Sequential mutation of an antibody Fv against a glyoxalase-like domain protein from Microbacterium

The target is a glyoxalase-like domain protein from Microbacterium.

Target sequence: MASLVTALDHLQLSVARLDEAVAWYTDVLGFRLLTNYGAYAMLRLEPGLDVMLWEAVDHTPVQVAVDGETKPIFFLKTESFDQLAARLEQEQVRVAGIEDLGFARFLKFYDPSDNFLGAIEFAQDPSAA

Starting antibody Fv, with H: for the heavy chain and L: for the light chain, each numbered sequentially: VH: EVQLQQSGAELVKAGASVKLSCPASGLTYTDHVSHWVKQRPEQGLEWIGRILMSTGSTKFDPKFQGKATITADTSSNTAYLQLSSLTSEDTAVYYCARLLFRDVEYWGQGTTLTVSS VL: DIQMTQSSSSFSVSLGDRVTITCKATEDIKENLAWYQQKPGSAPRLLISGASTLQTGVPSRFSGSGSGKDYTLSITSLQTEDVATYYCQQKLKSPWTFGGGTKLEIK

Every structure, contact and binding effect described here is a computed prediction, not a measurement.

The first mutant carries H:p.Phe101Tyr and L:p.Lys30Arg. H:Phe101, in CDR-H3, packs against target His10, Met42 and Met52; L:Lys30, in CDR-L1, forms a salt bridge with target Asp27. Predicted binding stays about level, and the starting design remains the running best. H:Tyr101 gains a hydrogen bond to Asp9 and keeps both methionines but not His10, while L:Arg30 preserves the salt bridge. The new polar contact may offset the lost packing.

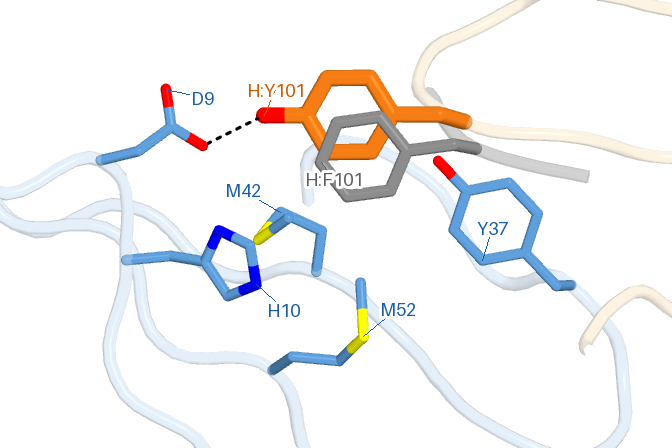
H:p.Phe101Tyr near target Asp9, His10, Tyr37, Met42 and Met52, with the old side chain in gray, the new one in orange and the target's residues in blue. These views use one predicted model apiece and draw its polar contacts as dashes; a bond that most other predictions lack is treated as absent in the text.

The next mutant combines H:p.Asp31Tyr, H:p.Val33Phe and H:p.Arg50His. H:Asp31 makes only slight contact with target Tyr40 and Trp54. H:Val33 packs on Tyr37, Ala39 and Tyr40. H:Arg50, in CDR-H2, hydrogen-bonds through its side chain to the backbone of Gly38, packs on Gly38 and Ala39, and pairs with Glu55. Predicted binding is far weaker, so the running best stands. The model places none of the three new residues reliably, so their contacts cannot be read. Added bulk at 31 and 33 and the loss of arginine's firm positive charge are all plausible causes, and they cannot be separated.

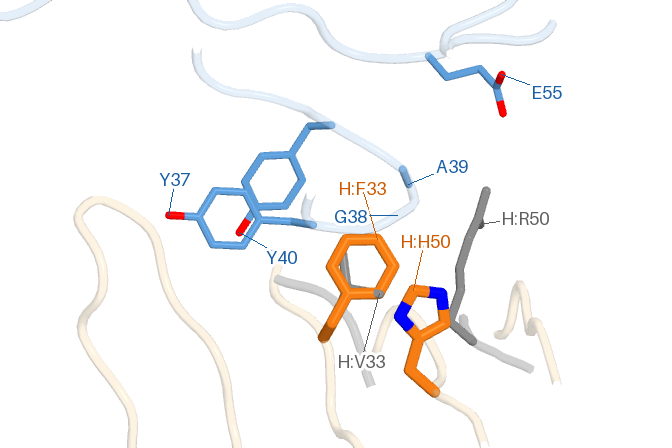
H:p.Val33Phe and H:p.Arg50His near target Tyr37, Gly38, Ala39, Tyr40 and Glu55.

Another triple mutant has H:p.Leu100Glu, H:p.Phe101Tyr and L:p.Lys93Arg. H:Leu100 gives a backbone hydrogen bond to target Tyr40, H:Phe101 packs on His10, Met42 and Met52, and L:Lys93, in CDR-L3, lightly contacts Asp19. This set is predicted to boost binding and becomes the running best. H:Glu100 now only grazes Tyr37, H:Tyr101 keeps the two methionines, and L:Arg93 packs on Asp19. Elsewhere, H:Asp31 gains a backbone hydrogen bond to Tyr40 and packs on Trp54, while H:Arg102 loses its acidic partners in this model. A positive side chain suits acidic Asp19, but the gain belongs to the set, not to any one mutation.

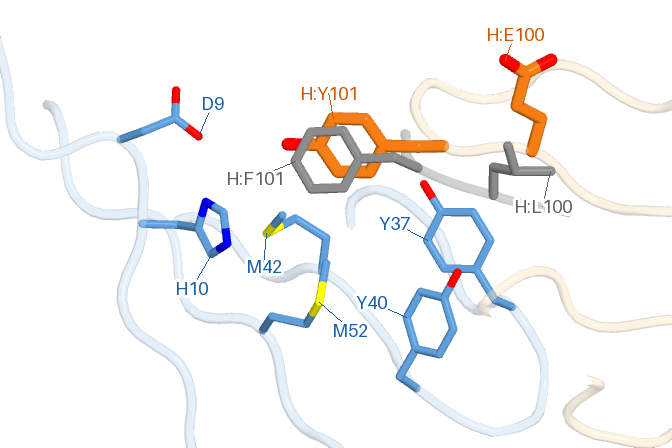
H:p.Phe101Tyr and H:p.Leu100Glu near target Asp9, His10, Tyr37, Tyr40, Met42 and Met52.

H:p.Leu52Gly and L:p.Leu92Val come next. H:Leu52, in CDR-H2, packs on target Ala39, Tyr40 and Trp54; L:Leu92 offers a backbone hydrogen bond to Asn36. The pair is predicted to diminish binding and is not carried forward. H:Gly52 retains only a slight contact with Ala39, whereas L:Val92 keeps its backbone bond. Loss of the hydrophobic side chain at H:52 is the likelier cause, though the two mutations were not tested apart.

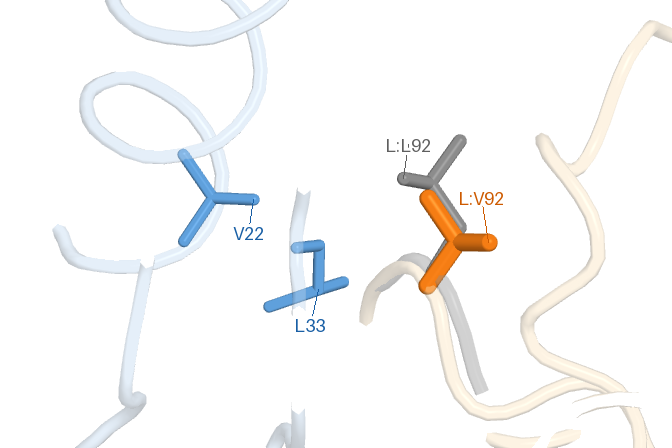
L:p.Leu92Val near target Val22 and Leu33.

A single mutation, H:p.Glu100Gly, follows. H:Glu100 has only a light contact with target Tyr37. Predicted binding is stronger, and this mutant becomes the running best. H:Gly100 itself adds little, lightly meeting Tyr37 and Tyr40, but neighboring H:Tyr101 gains a hydrogen bond to Asp9, packing on His10 and a backbone hydrogen bond to Tyr40. H:Asp103 gives up its contacts with Thr35. Removing a charge that had no partner on the target may be what helps.

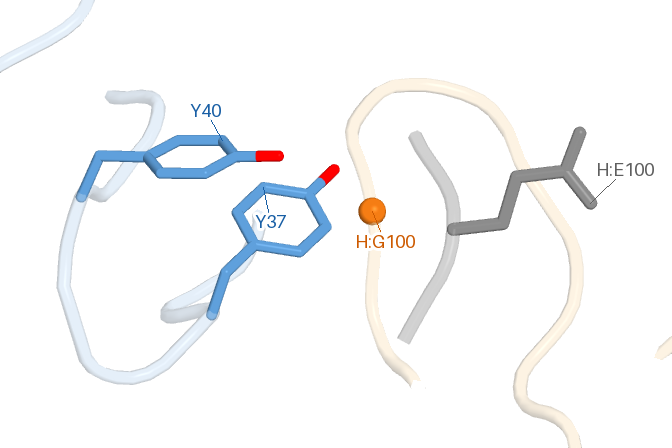
H:p.Glu100Gly near target Tyr37 and Tyr40.

H:p.Leu52Phe is also tested alone. As before, H:Leu52 packs on target Ala39, Tyr40 and Trp54. The mutation is predicted to diminish binding severely, and the running best is unchanged. The new residue has no reliable placement in the model. Phenylalanine is hydrophobic too, so its greater size is the more likely problem.

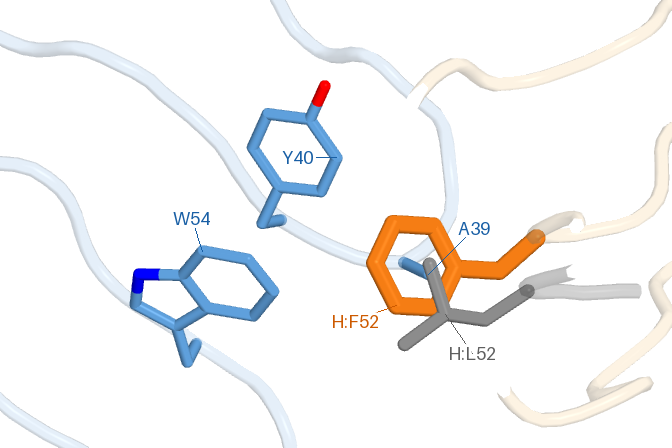
H:p.Leu52Phe near target Ala39, Tyr40 and Trp54.

The following mutant joins H:p.Gly100Phe, L:p.Lys91Glu and L:p.Arg93Lys. H:Gly100 lightly contacts target Tyr37 and Tyr40, L:Lys91 does the same with Leu33 and Asn36, and L:Arg93 packs on Asp19. Predicted binding is essentially unchanged, so the running best is kept. All three positions hold the same contacts as before, which agrees with the level result, although small opposing effects could be hidden.

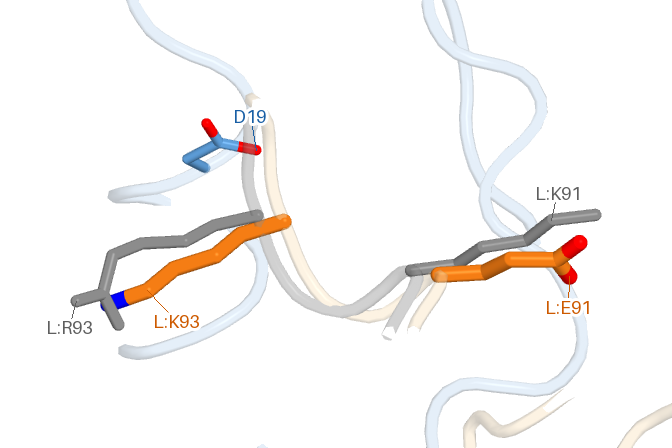
L:p.Arg93Lys and L:p.Lys91Glu near target Asp19.

L:p.Trp96Tyr changes one aromatic residue for another. L:Trp96, in CDR-L3, packs on target Asn36, Tyr37 and Gly38. The swap leaves predicted binding about where it was and is not adopted. L:Tyr96 still packs on Asn36 and Gly38, loses Tyr37, and gains a hydrogen bond to Asn36. That polar contact may make up for the smaller ring system.

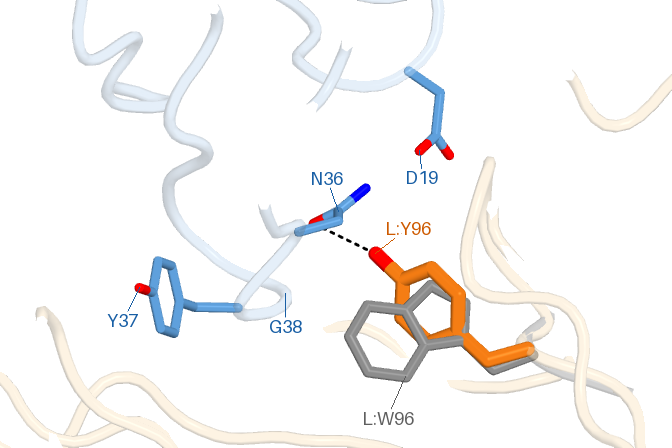
L:p.Trp96Tyr near target Asp19, Asn36, Tyr37 and Gly38.

H:p.Tyr29Trp is then paired with H:p.Gly100Val. H:Tyr29, in CDR-H1, lightly touches target Tyr40, and H:Gly100 has slight contacts with Tyr37 and Tyr40. Predicted binding is weaker, and the running best remains in place. H:Trp29 finds no steady partner and H:Val100 makes the same slight contacts as glycine. H:Tyr101, however, loses Asp9 and His10, and H:Val33 no longer packs on Ala39. These indirect losses may explain the drop, but not which mutation causes it.

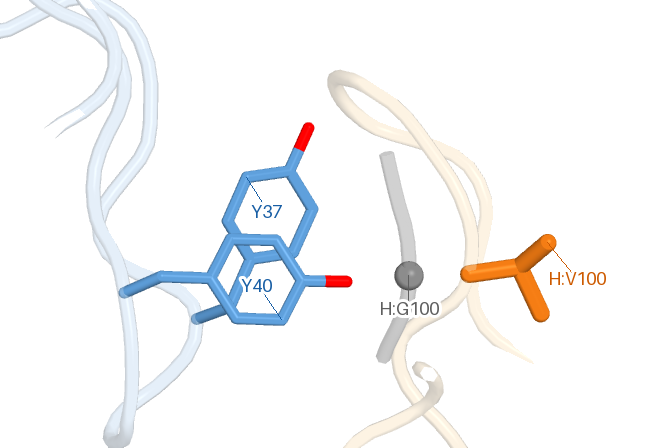
H:p.Gly100Val near target Tyr37 and Tyr40.

In the next mutant, H:p.Ser57Asn accompanies H:p.Arg102Pro. H:Ser57, in CDR-H2, has no steady target contact, while H:Arg102, in CDR-H3, again forms a salt bridge with target Asp9 in the current model. The pair is predicted to boost binding and becomes the running best. H:Asn57 lightly meets target Glu55 and Val57, and H:Pro102 provides a backbone hydrogen bond to Tyr37. H:Lys59 gains a salt bridge with Asp19, H:Val33 packs on Gly38, and H:Tyr101 exchanges Asp9 and His10 for packing on Tyr37. The contacts gained may outweigh the salt bridge lost, but the two mutations share the credit.

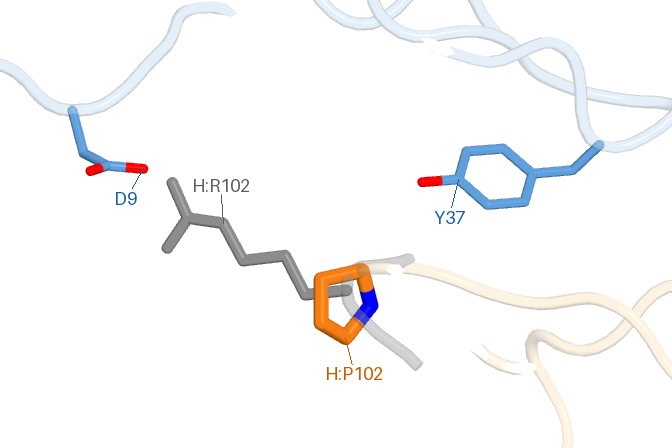
H:p.Arg102Pro near target Asp9 and Tyr37.

H:p.Pro102Tyr revisits the same position alone. H:Pro102 holds target Tyr37 by a backbone hydrogen bond. The change is predicted to diminish binding, and the running best carries on. H:Tyr102 has no steady contact with the target. Proline's more rigid backbone may help present the bond that tyrosine loses.

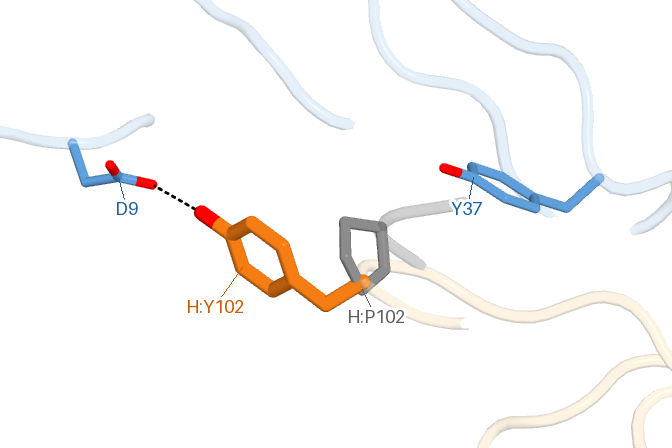
H:p.Pro102Tyr near target Asp9 and Tyr37.

Three mutations arrive together in H:p.Gly100Lys, L:p.Lys91Ile and L:p.Ser94Gly. H:Gly100 lightly contacts target Tyr37 and Tyr40, L:Lys91 makes a backbone hydrogen bond to Asn36, and L:Ser94 bonds to Asp19 through both backbone and side chain. Predicted binding is weaker, leaving the running best as it was. H:Lys100 adds no firm contact, L:Ile91 drops its backbone bond, and L:Gly94 keeps only the backbone one. H:Lys59 also loses Asp19. Glycine has no side chain to make the second bond at L:94, but the share of each mutation is unknown.

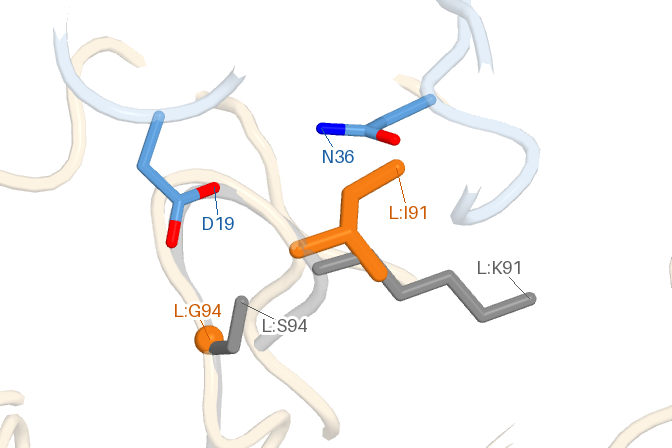
L:p.Lys91Ile and L:p.Ser94Gly near target Asp19 and Asn36.

H:p.Arg50Thr isolates a position changed earlier only in company. H:Arg50 bonds through its side chain to the backbone of target Gly38, packs on Gly38 and Ala39, and pairs with Glu55. Predicted binding is weaker without it, and the mutation is dropped. H:Thr50 has just a slight contact with Gly38. Threonine is shorter and uncharged, so it cannot replace the salt bridge.

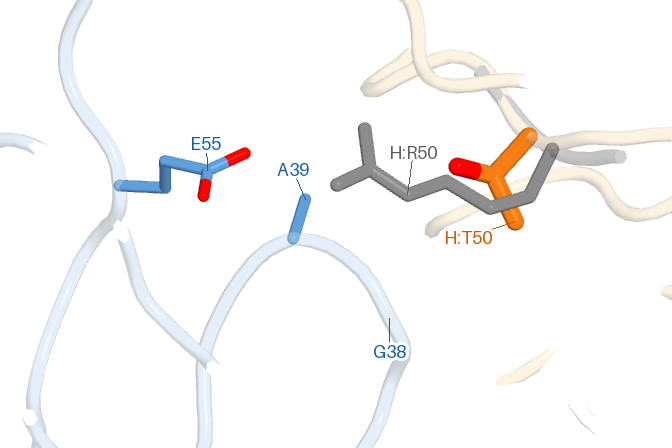
H:p.Arg50Thr near target Gly38, Ala39 and Glu55.

H:p.Leu99Trp is combined with L:p.Arg93His. H:Leu99, in CDR-H3, packs on target Tyr37, and L:Arg93 packs on Asp19. Predicted binding is far weaker, so the running best holds. Both new residues keep those contacts, yet H:Val33 loses Gly38 and L:Trp96 loses Tyr37. The larger tryptophan may disturb its surroundings, although the histidine could contribute.

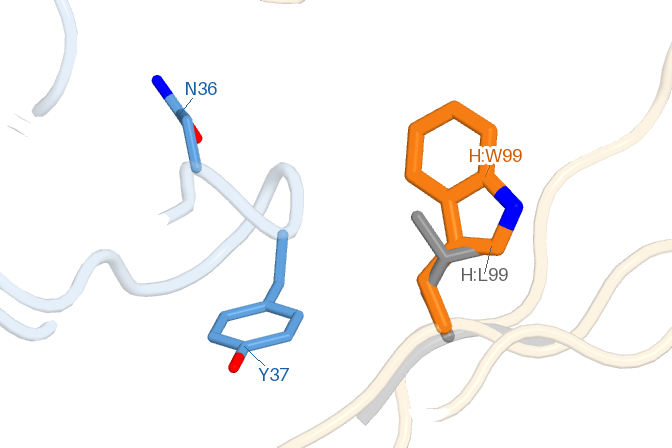
H:p.Leu99Trp near target Asn36 and Tyr37.

At the same heavy-chain position, H:p.Leu99Gln is tested singly. H:Leu99 packs on target Tyr37. The mutation is predicted to diminish binding and is set aside. H:Gln99 still packs on Tyr37, but H:Val33 loses its packing on Gly38 and Ala39. A polar side chain is probably a poorer match than leucine beside the aromatic ring.

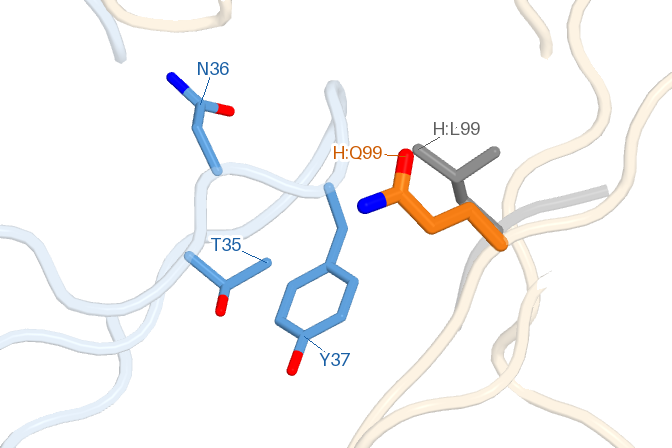
H:p.Leu99Gln near target Thr35, Asn36 and Tyr37.

The next mutant carries H:p.Arg50Thr with H:p.Leu52Thr. H:Arg50 holds target Gly38, Ala39 and Glu55 as described, and H:Leu52 packs on Ala39, Tyr40 and Trp54. Predicted binding falls by a large margin, and the running best is retained. H:Thr50 barely meets Gly38, H:Thr52 packs only on Ala39, and H:Leu99 loses Tyr37. The drop is larger than with H:p.Arg50Thr alone, suggesting that the smaller, more polar residue at H:52 adds its own cost.

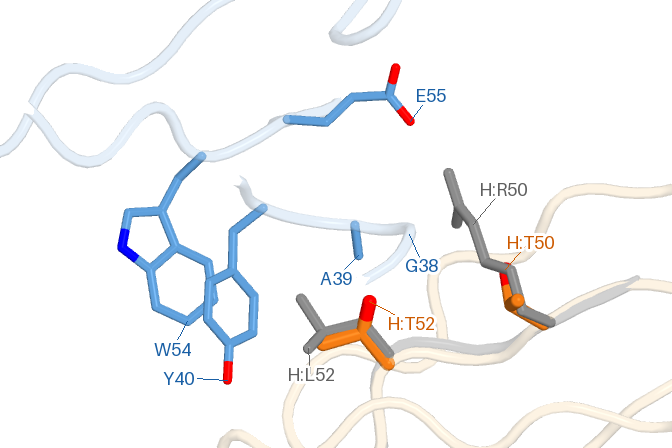
H:p.Leu52Thr and H:p.Arg50Thr near target Gly38, Ala39, Tyr40, Trp54 and Glu55.

H:p.His35Ser and L:p.Asn32Val form the last mutant. H:His35, in CDR-H1, hydrogen-bonds through its side chain to the backbone of target Tyr37; L:Asn32, in CDR-L1, packs on Leu33. Predicted binding is far weaker, and the running best is not replaced. H:Ser35 has no steady contact, while L:Val32 still packs on Leu33. H:Lys59 and H:Leu99 also lose their partners, Asp19 and Tyr37. Serine is probably too short to replace histidine, though the light-chain mutation is not excluded.

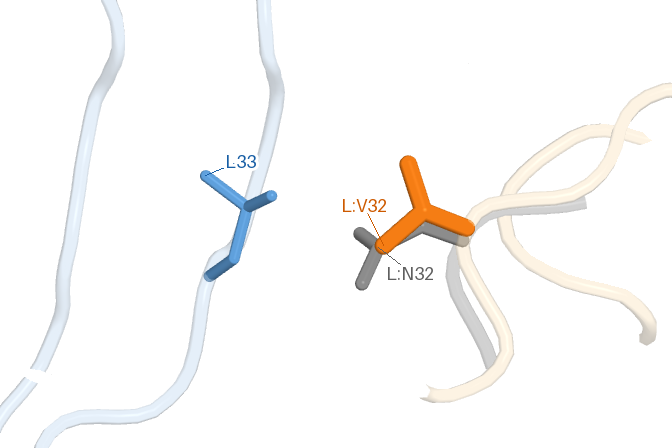
L:p.Asn32Val near target Leu33.

The overall best is the mutant that introduced H:p.Ser57Asn and H:p.Arg102Pro. Relative to the start it also carries H:p.Leu100Gly, H:p.Phe101Tyr and L:p.Lys93Arg, and its predicted binding is far stronger.

Final antibody Fv: VH: EVQLQQSGAELVKAGASVKLSCPASGLTYTDHVSHWVKQRPEQGLEWIGRILMSTGNTKFDPKFQGKATITADTSSNTAYLQLSSLTSEDTAVYYCARLGYPDVEYWGQGTTLTVSS VL: DIQMTQSSSSFSVSLGDRVTITCKATEDIKENLAWYQQKPGSAPRLLISGASTLQTGVPSRFSGSGSGKDYTLSITSLQTEDVATYYCQQKLRSPWTFGGGTKLEIK

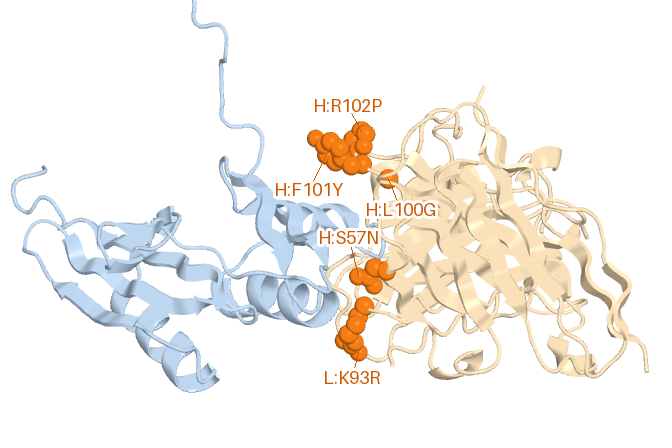
The whole final complex, with the target in pale blue, the binder in pale orange and the side chains that differ from the start as orange spheres.

For this target, the predictions favor a heavy chain that grips the stretch from Tyr37 to Tyr40 and reaches Trp54 and Glu55. Position H:50 wants a long, positively charged side chain for Glu55 and Gly38; threonine alone weakens predicted binding. H:52 favors leucine: phenylalanine alone fares far worse, and glycine and threonine do poorly in combinations. H:99 also favors leucine, since glutamine alone is worse and tryptophan, tested with a light-chain change, is far worse. H:35 appears to need histidine's hydrogen bond, with the doubt of a paired mutation.

In CDR-H3, glycine at H:100 is preferred to glutamate, and no larger residue tried there improves on it. Tyrosine at H:101 suits the mix of methionines and polar neighbors, but it was never isolated. Proline at H:102 is favored over tyrosine; its advantage over arginine came alongside H:p.Ser57Asn.

On the light chain, a positive residue at L:93 suits Asp19, with arginine and lysine both tolerated, and L:96 accepts tryptophan or tyrosine against Asn36 and Gly38. Keeping serine at L:94 is prudent, though its value was not isolated. What to avoid, on these predictions, is extra bulk at H:52, loss of charge at H:50 and an unpaired charge at H:100.